The target is a BlaI/MecI/CopY family transcriptional regulator from Alphaproteobacteria.

Target sequence: MTPLPNPPELILLKALWAHGDMPVRRLHDVCASDLGWSFSSTRKTIDRMADKGFVSVHKGSGPAKVSARVSKTTTLARMARAFFGQVLEVDGPLPATAFSGSRLLSDEELDELEGLLDLRDH

Starting minibinder sequence: MISEEEIDRRILEAFLEIAKEEGVSEEVIEDVKEFFRKLSDEGDDPLSKFAYLYVFLWQQIQKERKEKR

In silico complex, binder last:
Amino acid sequence: MTPLPNPPELILLKALWAHGDMPVRRLHDVCASDLGWSFSSTRKTIDRMADKGFVSVHKGSGPAKVSARVSKTTTLARMARAFFGQVLEVDGPLPATAFSGSRLLSDEELDELEGLLDLRDH
Amino acid sequence: MISEEEIDRRILEAFLEIAKEEGVSEEVIEDVKEFFRKLSDEGDDPLSKFAYLYVFLWQQIQKERKEKR
């Protein structure tokens, strides 16, 4: 079972989802105020995220680039399933309106998320 | 069927429980409640509130542990 991202990993993924692939240094700079730690700590975290399958670090002729390997909607669906189902003990499908007006998701991403959460249940 | 209000209540309760287990100060507890209220005032949905609280509490715990050293 693929682990869920912890908070700093989610911060880094959010930057990649919002801005696309970027060099490791740039990813750190974008996230530094939210993370509150050094470049070396960010680099170690990225390496662990690569081991977990959350990102790829691509080393070409230029600076190493980081790409998200997990999508925003799939990751949020997995986190919602784990959190709402097991932590909050919410049974059955969540109403679609629980996601309306989200600053986190576009309308298209919301539609995809609803499918992933099996909101139209069997 | 569970209401959005009930989901919100359970989200906040879960994060306050986590915060108390981490041994954070009462100031952090109140900051979590205030942050949740602001998300509600801005009309954020339960999923967004979960995601924002998940990061916010971690940030508060990191700051408090750093200050206690």
């Amino acid at each position: 079972m693929t682990p869920l991202p912890n908070p700093p990993e989610l911060i880094l993924l959010k930057a990649l989802w919002a801005h696309g692939d970027m060099p490791v240094r740039r990813l750190h700079d974008v996230c530094a105020s939210d993370l509150g730690w050094s470049f070396s700590s960010t680099r170690k975290t990225i390496d662990r995220m690569a081991d977990k399958g959350f990102v790829s670090v691509h080393k070409g002729s230029g600076p190493a680039k980081v790409s998200a390997r997990v999508s925003k909607t799939t990751t949020l669906a997995r986190m919602a399933r784990a959190f709402f189902g097991q932590v909050l003990e919410v049974d059955g499908p969540l109403p679609a309106t629980a996601f309306s007006g989200s600053r986190l998701l576009s309308d298209e991403e919301l539609d995809e998320l609803e499918g992933l959460l099996d909101l139209r249940d069997h | 069927m569970i209401s959005e209000e009930e989901i919100d209540r359970r989200i906040l309760e879960a994060f306050l429980e986590i915060a108390k287990e981490e041994g954070v100060s009462e100031e952090v507890i109140e900051d979590v409640k205030e942050f949740f209220r602001k998300l509600s005032d801005e009309g954020d949905d339960p999923l967004s509130k979960f995601a924002y609280l998940y990061v916010f509490l971690w940030q508060q715990i990191q700051k408090e542990r750093k200050e206690k050293r």

All structures and binding changes here are computed predictions, not measurements.

What happens with R10A/F50L? In the starting binder, our first reference, Arg10 lies against target Leu88 and hydrogen-bonds to the backbone of Leu88 and Glu89, while Phe50 rests on target Met79 and Phe83.

Result: Predicted affinity falls, and the complex cannot be modelled reliably. Both side chains shrink, so either swap could be responsible.

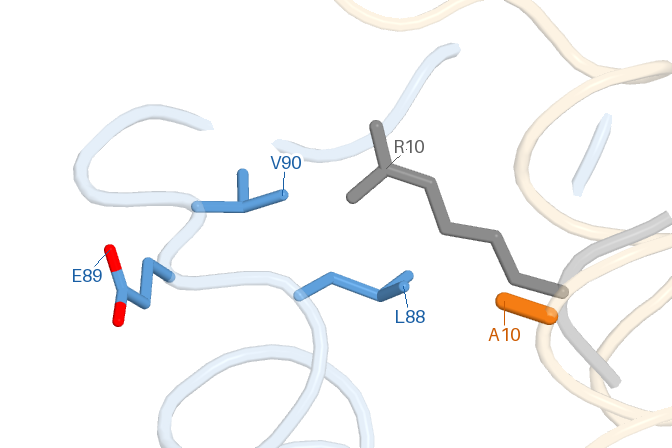
R10A near target Leu88, Glu89 and Val90, with the old side chain gray, the new one orange and target residues blue. Each close-up shows one of several predicted models, with close polar atoms joined by dashes; the discussion ignores those that don't recur across predictions.

What about R10M/P46W? This again replaces the hydrogen-bonding Arg10, along with Pro46, which touches target Ala98 from the start of the binder's third helix.

Result: Predicted affinity falls sharply, with no trustworthy binding arrangement. Methionine cannot make arginine's hydrogen bonds and tryptophan may be too bulky, but their effects cannot be separated.

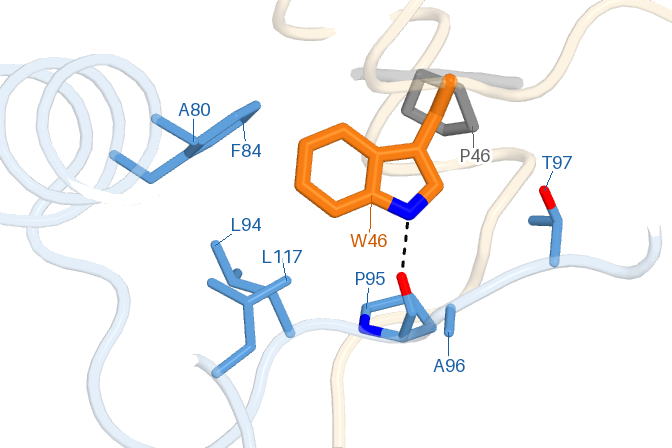
P46W with target Ala80, Phe84 and Leu94 through Thr97.

How does W58M fare? Trp58, in the binder's third helix, spans target Pro7, Pro8, Ile11, Leu35 and Trp37.

Result: There is a large fall in predicted affinity, and the binder's placement becomes uncertain. A thin, flexible methionine probably cannot cover the nonpolar patch that the broad indole ring does.

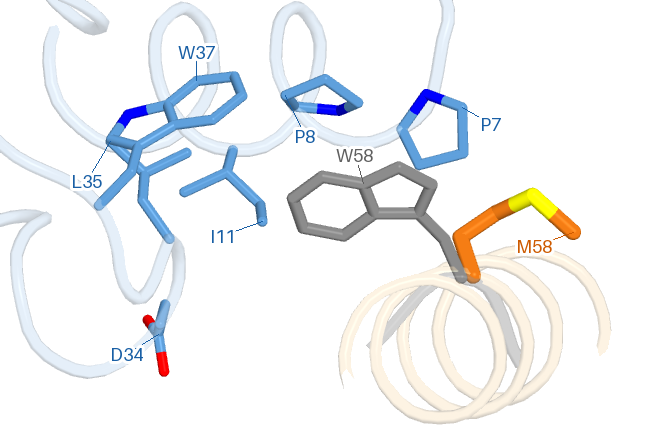
W58M overlaid on the earlier design's pose, among target Pro7, Pro8, Ile11, Leu35 and Trp37.

What does R10M/I11V do? Both sit in the binder's first helix, Arg10 at target Leu88 and Glu89, and Ile11 against target Phe84.

Result: Predicted affinity falls, again without a dependable model. Every design lacking Arg10 has lost ground, which suggests its backbone hydrogen bonds matter, though each carries a second swap.

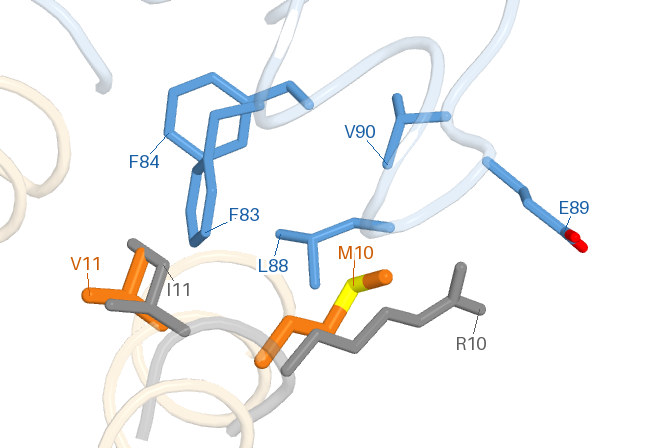
R10M/I11V beside target Phe83, Phe84, Leu88, Glu89 and Val90.

What follows from F50H? Histidine replaces the binder ring that rests on target Met79 and Phe83.

Result: Predicted affinity falls, and the new contacts cannot be read with confidence. A smaller, polar ring probably suits these greasy neighbours poorly. The earlier leucine design is also consistent with a preference for phenylalanine.

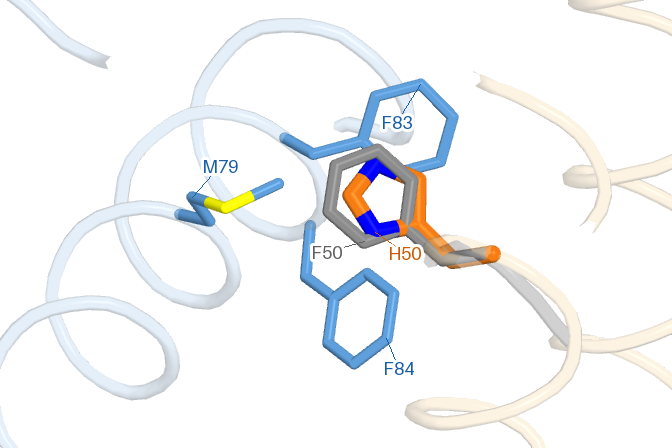
F50H beside target Met79, Phe83 and Phe84.

And L47F? Leu47, early in the binder's third helix, touches target Phe99.

Result: Predicted affinity rises greatly, and this design becomes the reference. Phe47 keeps Phe99 and reaches target Leu76, Ala80, Phe84 and Leu104, while its backbone hydrogen-bonds to that of Ala98. Binder Met1 and Ile2 also gain contact with target Pro93 and Pro95, respectively. The ring appears to fill a hydrophobic pocket that leucine only entered.

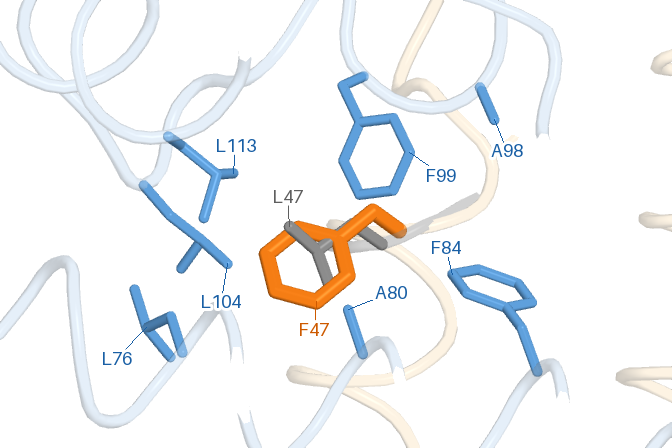
L47F among target Leu76, Ala80, Phe84, Ala98, Phe99 and Leu104.

Next door, what does S48D do? Binder Ser48 hydrogen-bonds to target Ser102 and leans on Leu104.

Result: Predicted affinity falls steeply. Asp48 keeps both partners and adds a hydrogen bond to the backbone of target Arg103, and binder Asp45 gains one to the Ser100 backbone. But Phe47 loses Leu104, and Met1 and Ile2 lose their target prolines. The larger, charged side chain may unsettle the fit, at a cost the extra bonds do not repay.

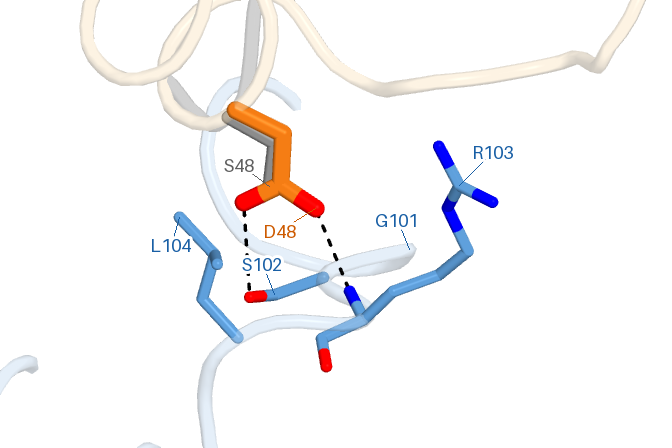
S48D beside target Gly101, Ser102, Arg103 and Leu104.

What comes of I11T? In the current reference, binder Ile11 only grazes target Phe83, Phe84 and Leu88.

Result: Predicted affinity rises, so Thr11 joins Phe47 in the reference. Threonine settles against Phe83, perhaps because a shorter side chain fits more comfortably. The similarly sized valine came paired with R10M and before Phe47, so it offers no clean comparison.

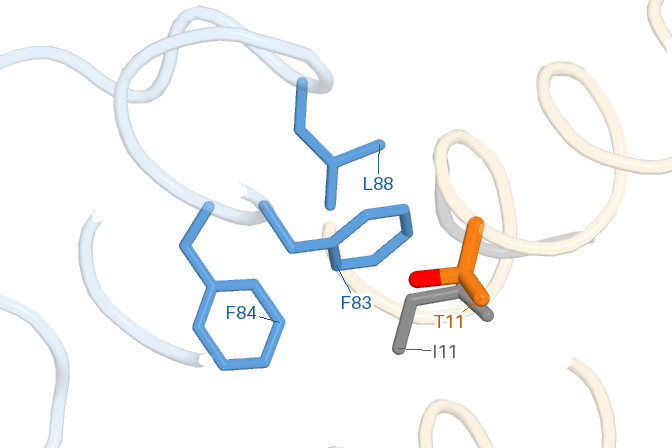
I11T near target Phe83, Phe84 and Leu88.

How about D45S? Asp45, in the loop before the binder's third helix, lies along target Ala98, Phe99, Gly101 and Ser102 and hydrogen-bonds to the Ser102 backbone.

Result: Predicted affinity holds about steady, and the reference stays. Ser45 still touches Phe99 and Ser102 and bonds to the Ala98 backbone instead. One polar contact seems to stand in for another.

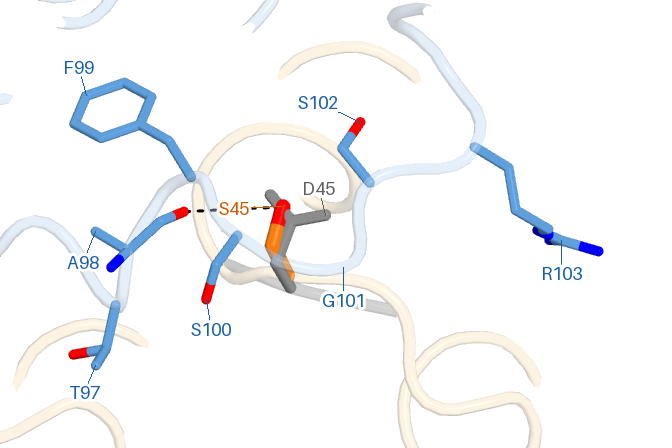
D45S along the target stretch from Thr97 to Arg103.

What happens with I7S? Ile7, in the binder's first helix, nestles against target Phe84 and Pro95.

Result: Predicted affinity falls a long way. Ser7 loses both partners and merely brushes target Leu88. Elsewhere, binder Ile2 gains Leu88 and Phe47 gains Met79, while Asp45 loses Gly101 and Tyr54 loses Leu10. A small polar residue probably leaves a hydrophobic gap.

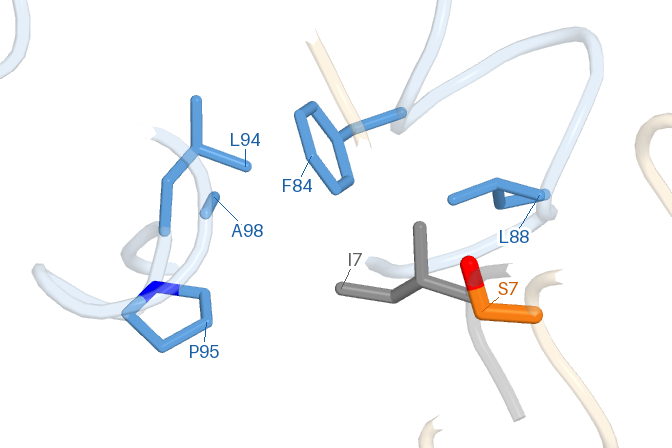
I7S near target Phe84, Leu88, Leu94, Pro95 and Ala98.

What does F15V/L39I bring? Phe15, in the binder's first helix, meets target Phe83, while Leu39, in the second, scarcely reaches target Arg103.

Result: A large fall in predicted affinity comes with an unreliable model of the complex. Lost aromatic packing is a plausible cause, but both new residues branch near the backbone, which helices tend to disfavor, and neither is tested alone.

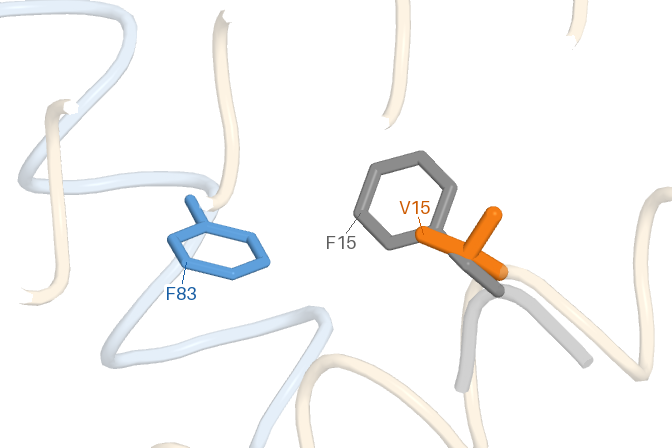
The F15V swap beside target Phe83.

And A14I? Ala14, in the binder's first helix, makes only glancing contact with target Val87 and Leu88.

Result: Predicted affinity is essentially unchanged, so Ala14 stays. Isoleucine does pack against Val87, but the added contact evidently brings little net benefit.

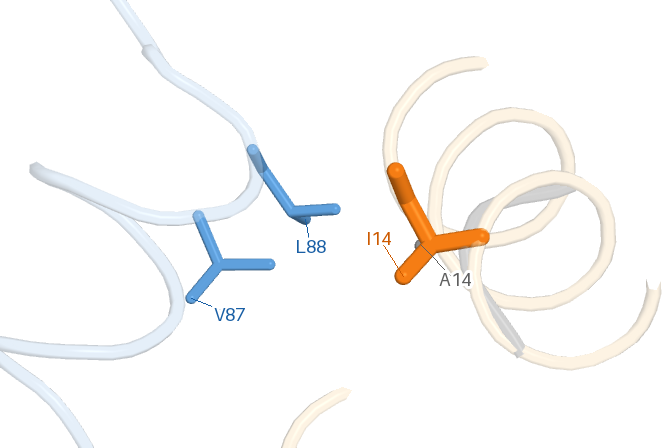
A14I next to target Val87 and Leu88.

Where does L39R/Y54M lead? Binder Leu39 sits just within reach of target Arg103. Tyr54, in the third helix, contacts target Asn6, Pro7, Leu10 and Met79 and hydrogen-bonds to the Pro5 backbone.

Result: Predicted affinity falls heavily. Arg39 finds no lasting partner on the target, and Met54 keeps only Met79. Losing tyrosine's contacts is a likely cause, though a positive charge near Arg103 could contribute.

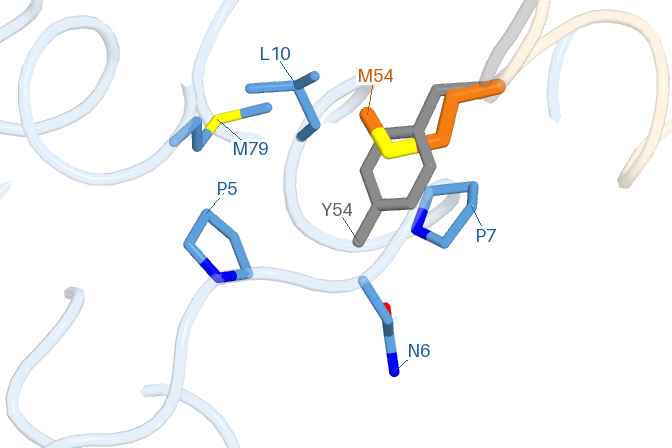
The Y54M swap among target Pro5, Asn6, Pro7, Leu10 and Met79.

What does Y54F do? It removes only the hydroxyl from the binder tyrosine that bonds to target Pro5 and packs beside it.

Result: Predicted affinity falls. Phe54 retains Asn6, Pro7, Leu10 and Met79, and binder Asp45 picks up target Ser100, but the hydrogen bond is gone. The hydroxyl therefore seems to matter in its own right.

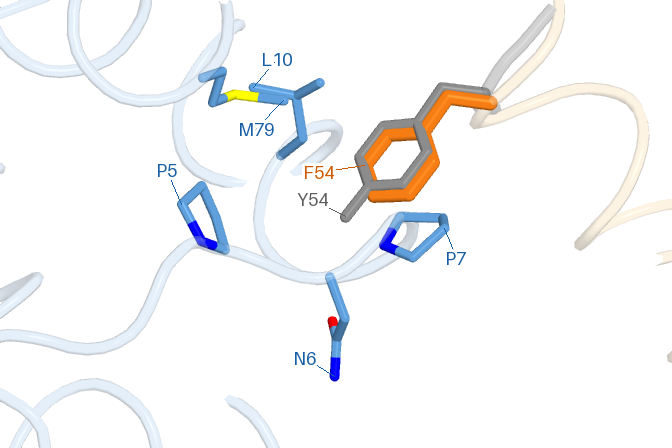
Y54F with target Pro5, Asn6, Pro7, Leu10 and Met79.

One position along, how does V55L fare? Binder Val55 rests on target Ile11.

Result: Predicted affinity falls, although Leu55 keeps Ile11 and adds target Pro7 and Leu10. The contacts do not explain this; crowding is one possibility.

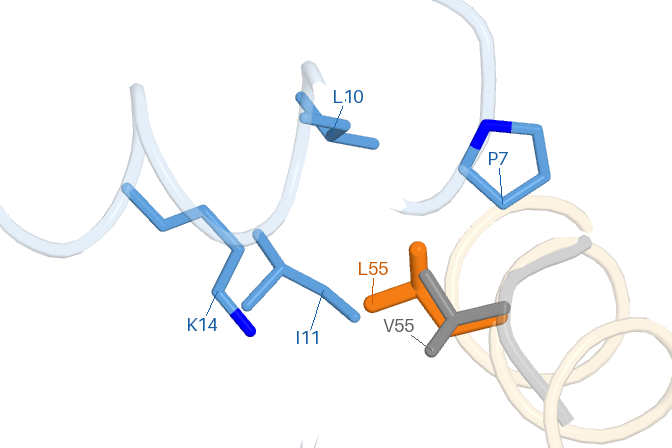
V55L near target Pro7, Leu10, Ile11 and Lys14.

What about D45E? This lengthens the binder acid that lies along target Ala98, Phe99, Gly101 and Ser102.

Result: Little changes in predicted affinity, and Asp45 is kept. Glu45 gives up Gly101 but retains the other neighbours and hydrogen-bonds to Ser102. Together with the serine design, this suggests the position accepts varied polar side chains.

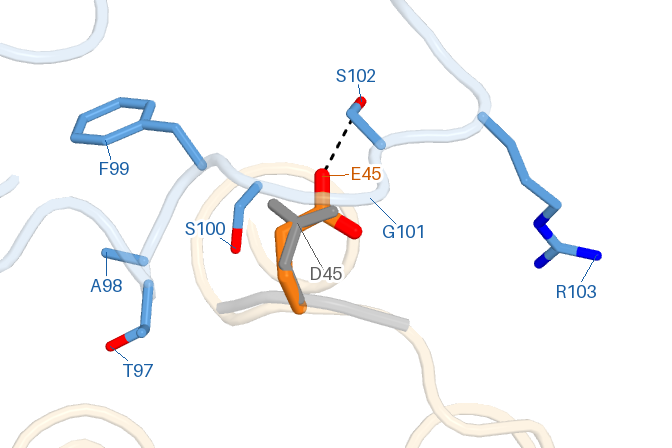
D45E beside target residues Thr97 through Arg103.

What follows from E4D? Glu4, near the start of the binder's first helix, touches and hydrogen-bonds to target Thr97.

Result: Predicted affinity stays about level, leaving the reference in place. Asp4 keeps those interactions and adds a bond to the target Ala98 backbone, while binder Asp45 trades Gly101 for Ser100. Hydrogen bonds here may gain little over bonds to water.

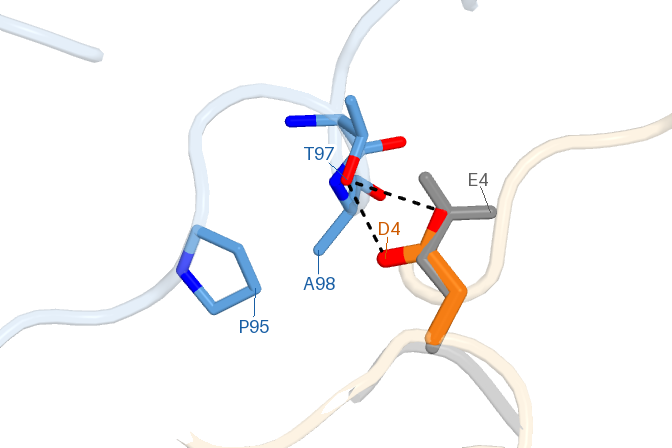
E4D near target Pro95, Thr97 and Ala98.

What does E4V/I7L do? Binder Glu4 bonds to target Thr97, and Ile7 sits against target Phe84 and Pro95.

Result: Predicted affinity rises, and both swaps enter the reference. Val4 touches Thr97 without a hydrogen bond, Leu7 keeps Phe84 and Pro95, and binder Asp45 gains a bond to the target Gly101 backbone. Shedding a charge or reshaping the hydrophobic fit might help, but neither swap can be credited alone.

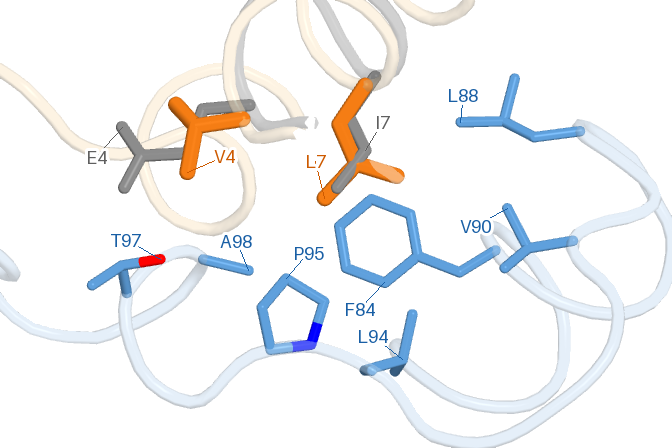
E4V/I7L near target Phe84, Leu88, Pro95, Thr97 and Ala98.

The best design overall is this one, E4V/I7L/I11T/L47F, with a confidently modelled interface and predicted affinity far above the start.

Final sequence: MISVEELDRRTLEAFLEIAKEEGVSEEVIEDVKEFFRKLSDEGDDPFSKFAYLYVFLWQQIQKERKEKR

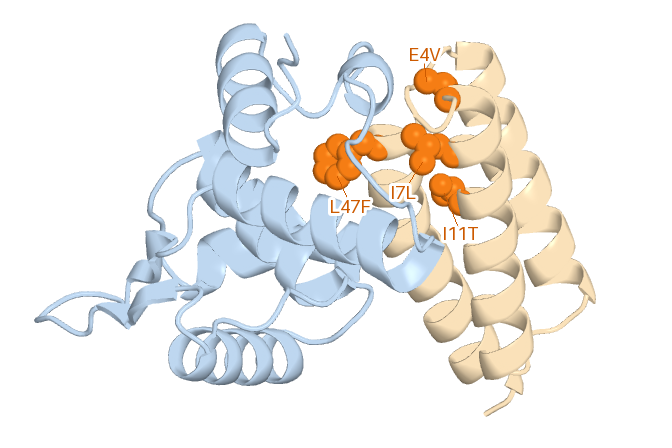
The final complex, with the target pale blue, the binder pale orange and side chains that differ from the start as orange spheres.

What, then, does this target want? The predictions favor well-fitted aromatic rings on the binder's third helix: Phe47 in the pocket of target Leu76, Ala80, Phe84, Phe99 and Leu104, Phe50 on Met79 and Phe83, Tyr54 with its hydroxyl at the Pro5 backbone, and Trp58 across the patch from Pro7 to Trp37. On the first helix they favor leucine or isoleucine at position 7 and the compact Thr11. Arg10 and Phe15 look worth keeping, though that evidence comes only from paired swaps.

Binder positions 4, 14 and 45 appear more forgiving. The predictions argue against shrinking the rings or making them polar, and against serine at 7, aspartate at 48 and leucine at 55. Extra contacts alone do not reliably raise predicted affinity; the clearest gain comes from filling a hydrophobic pocket.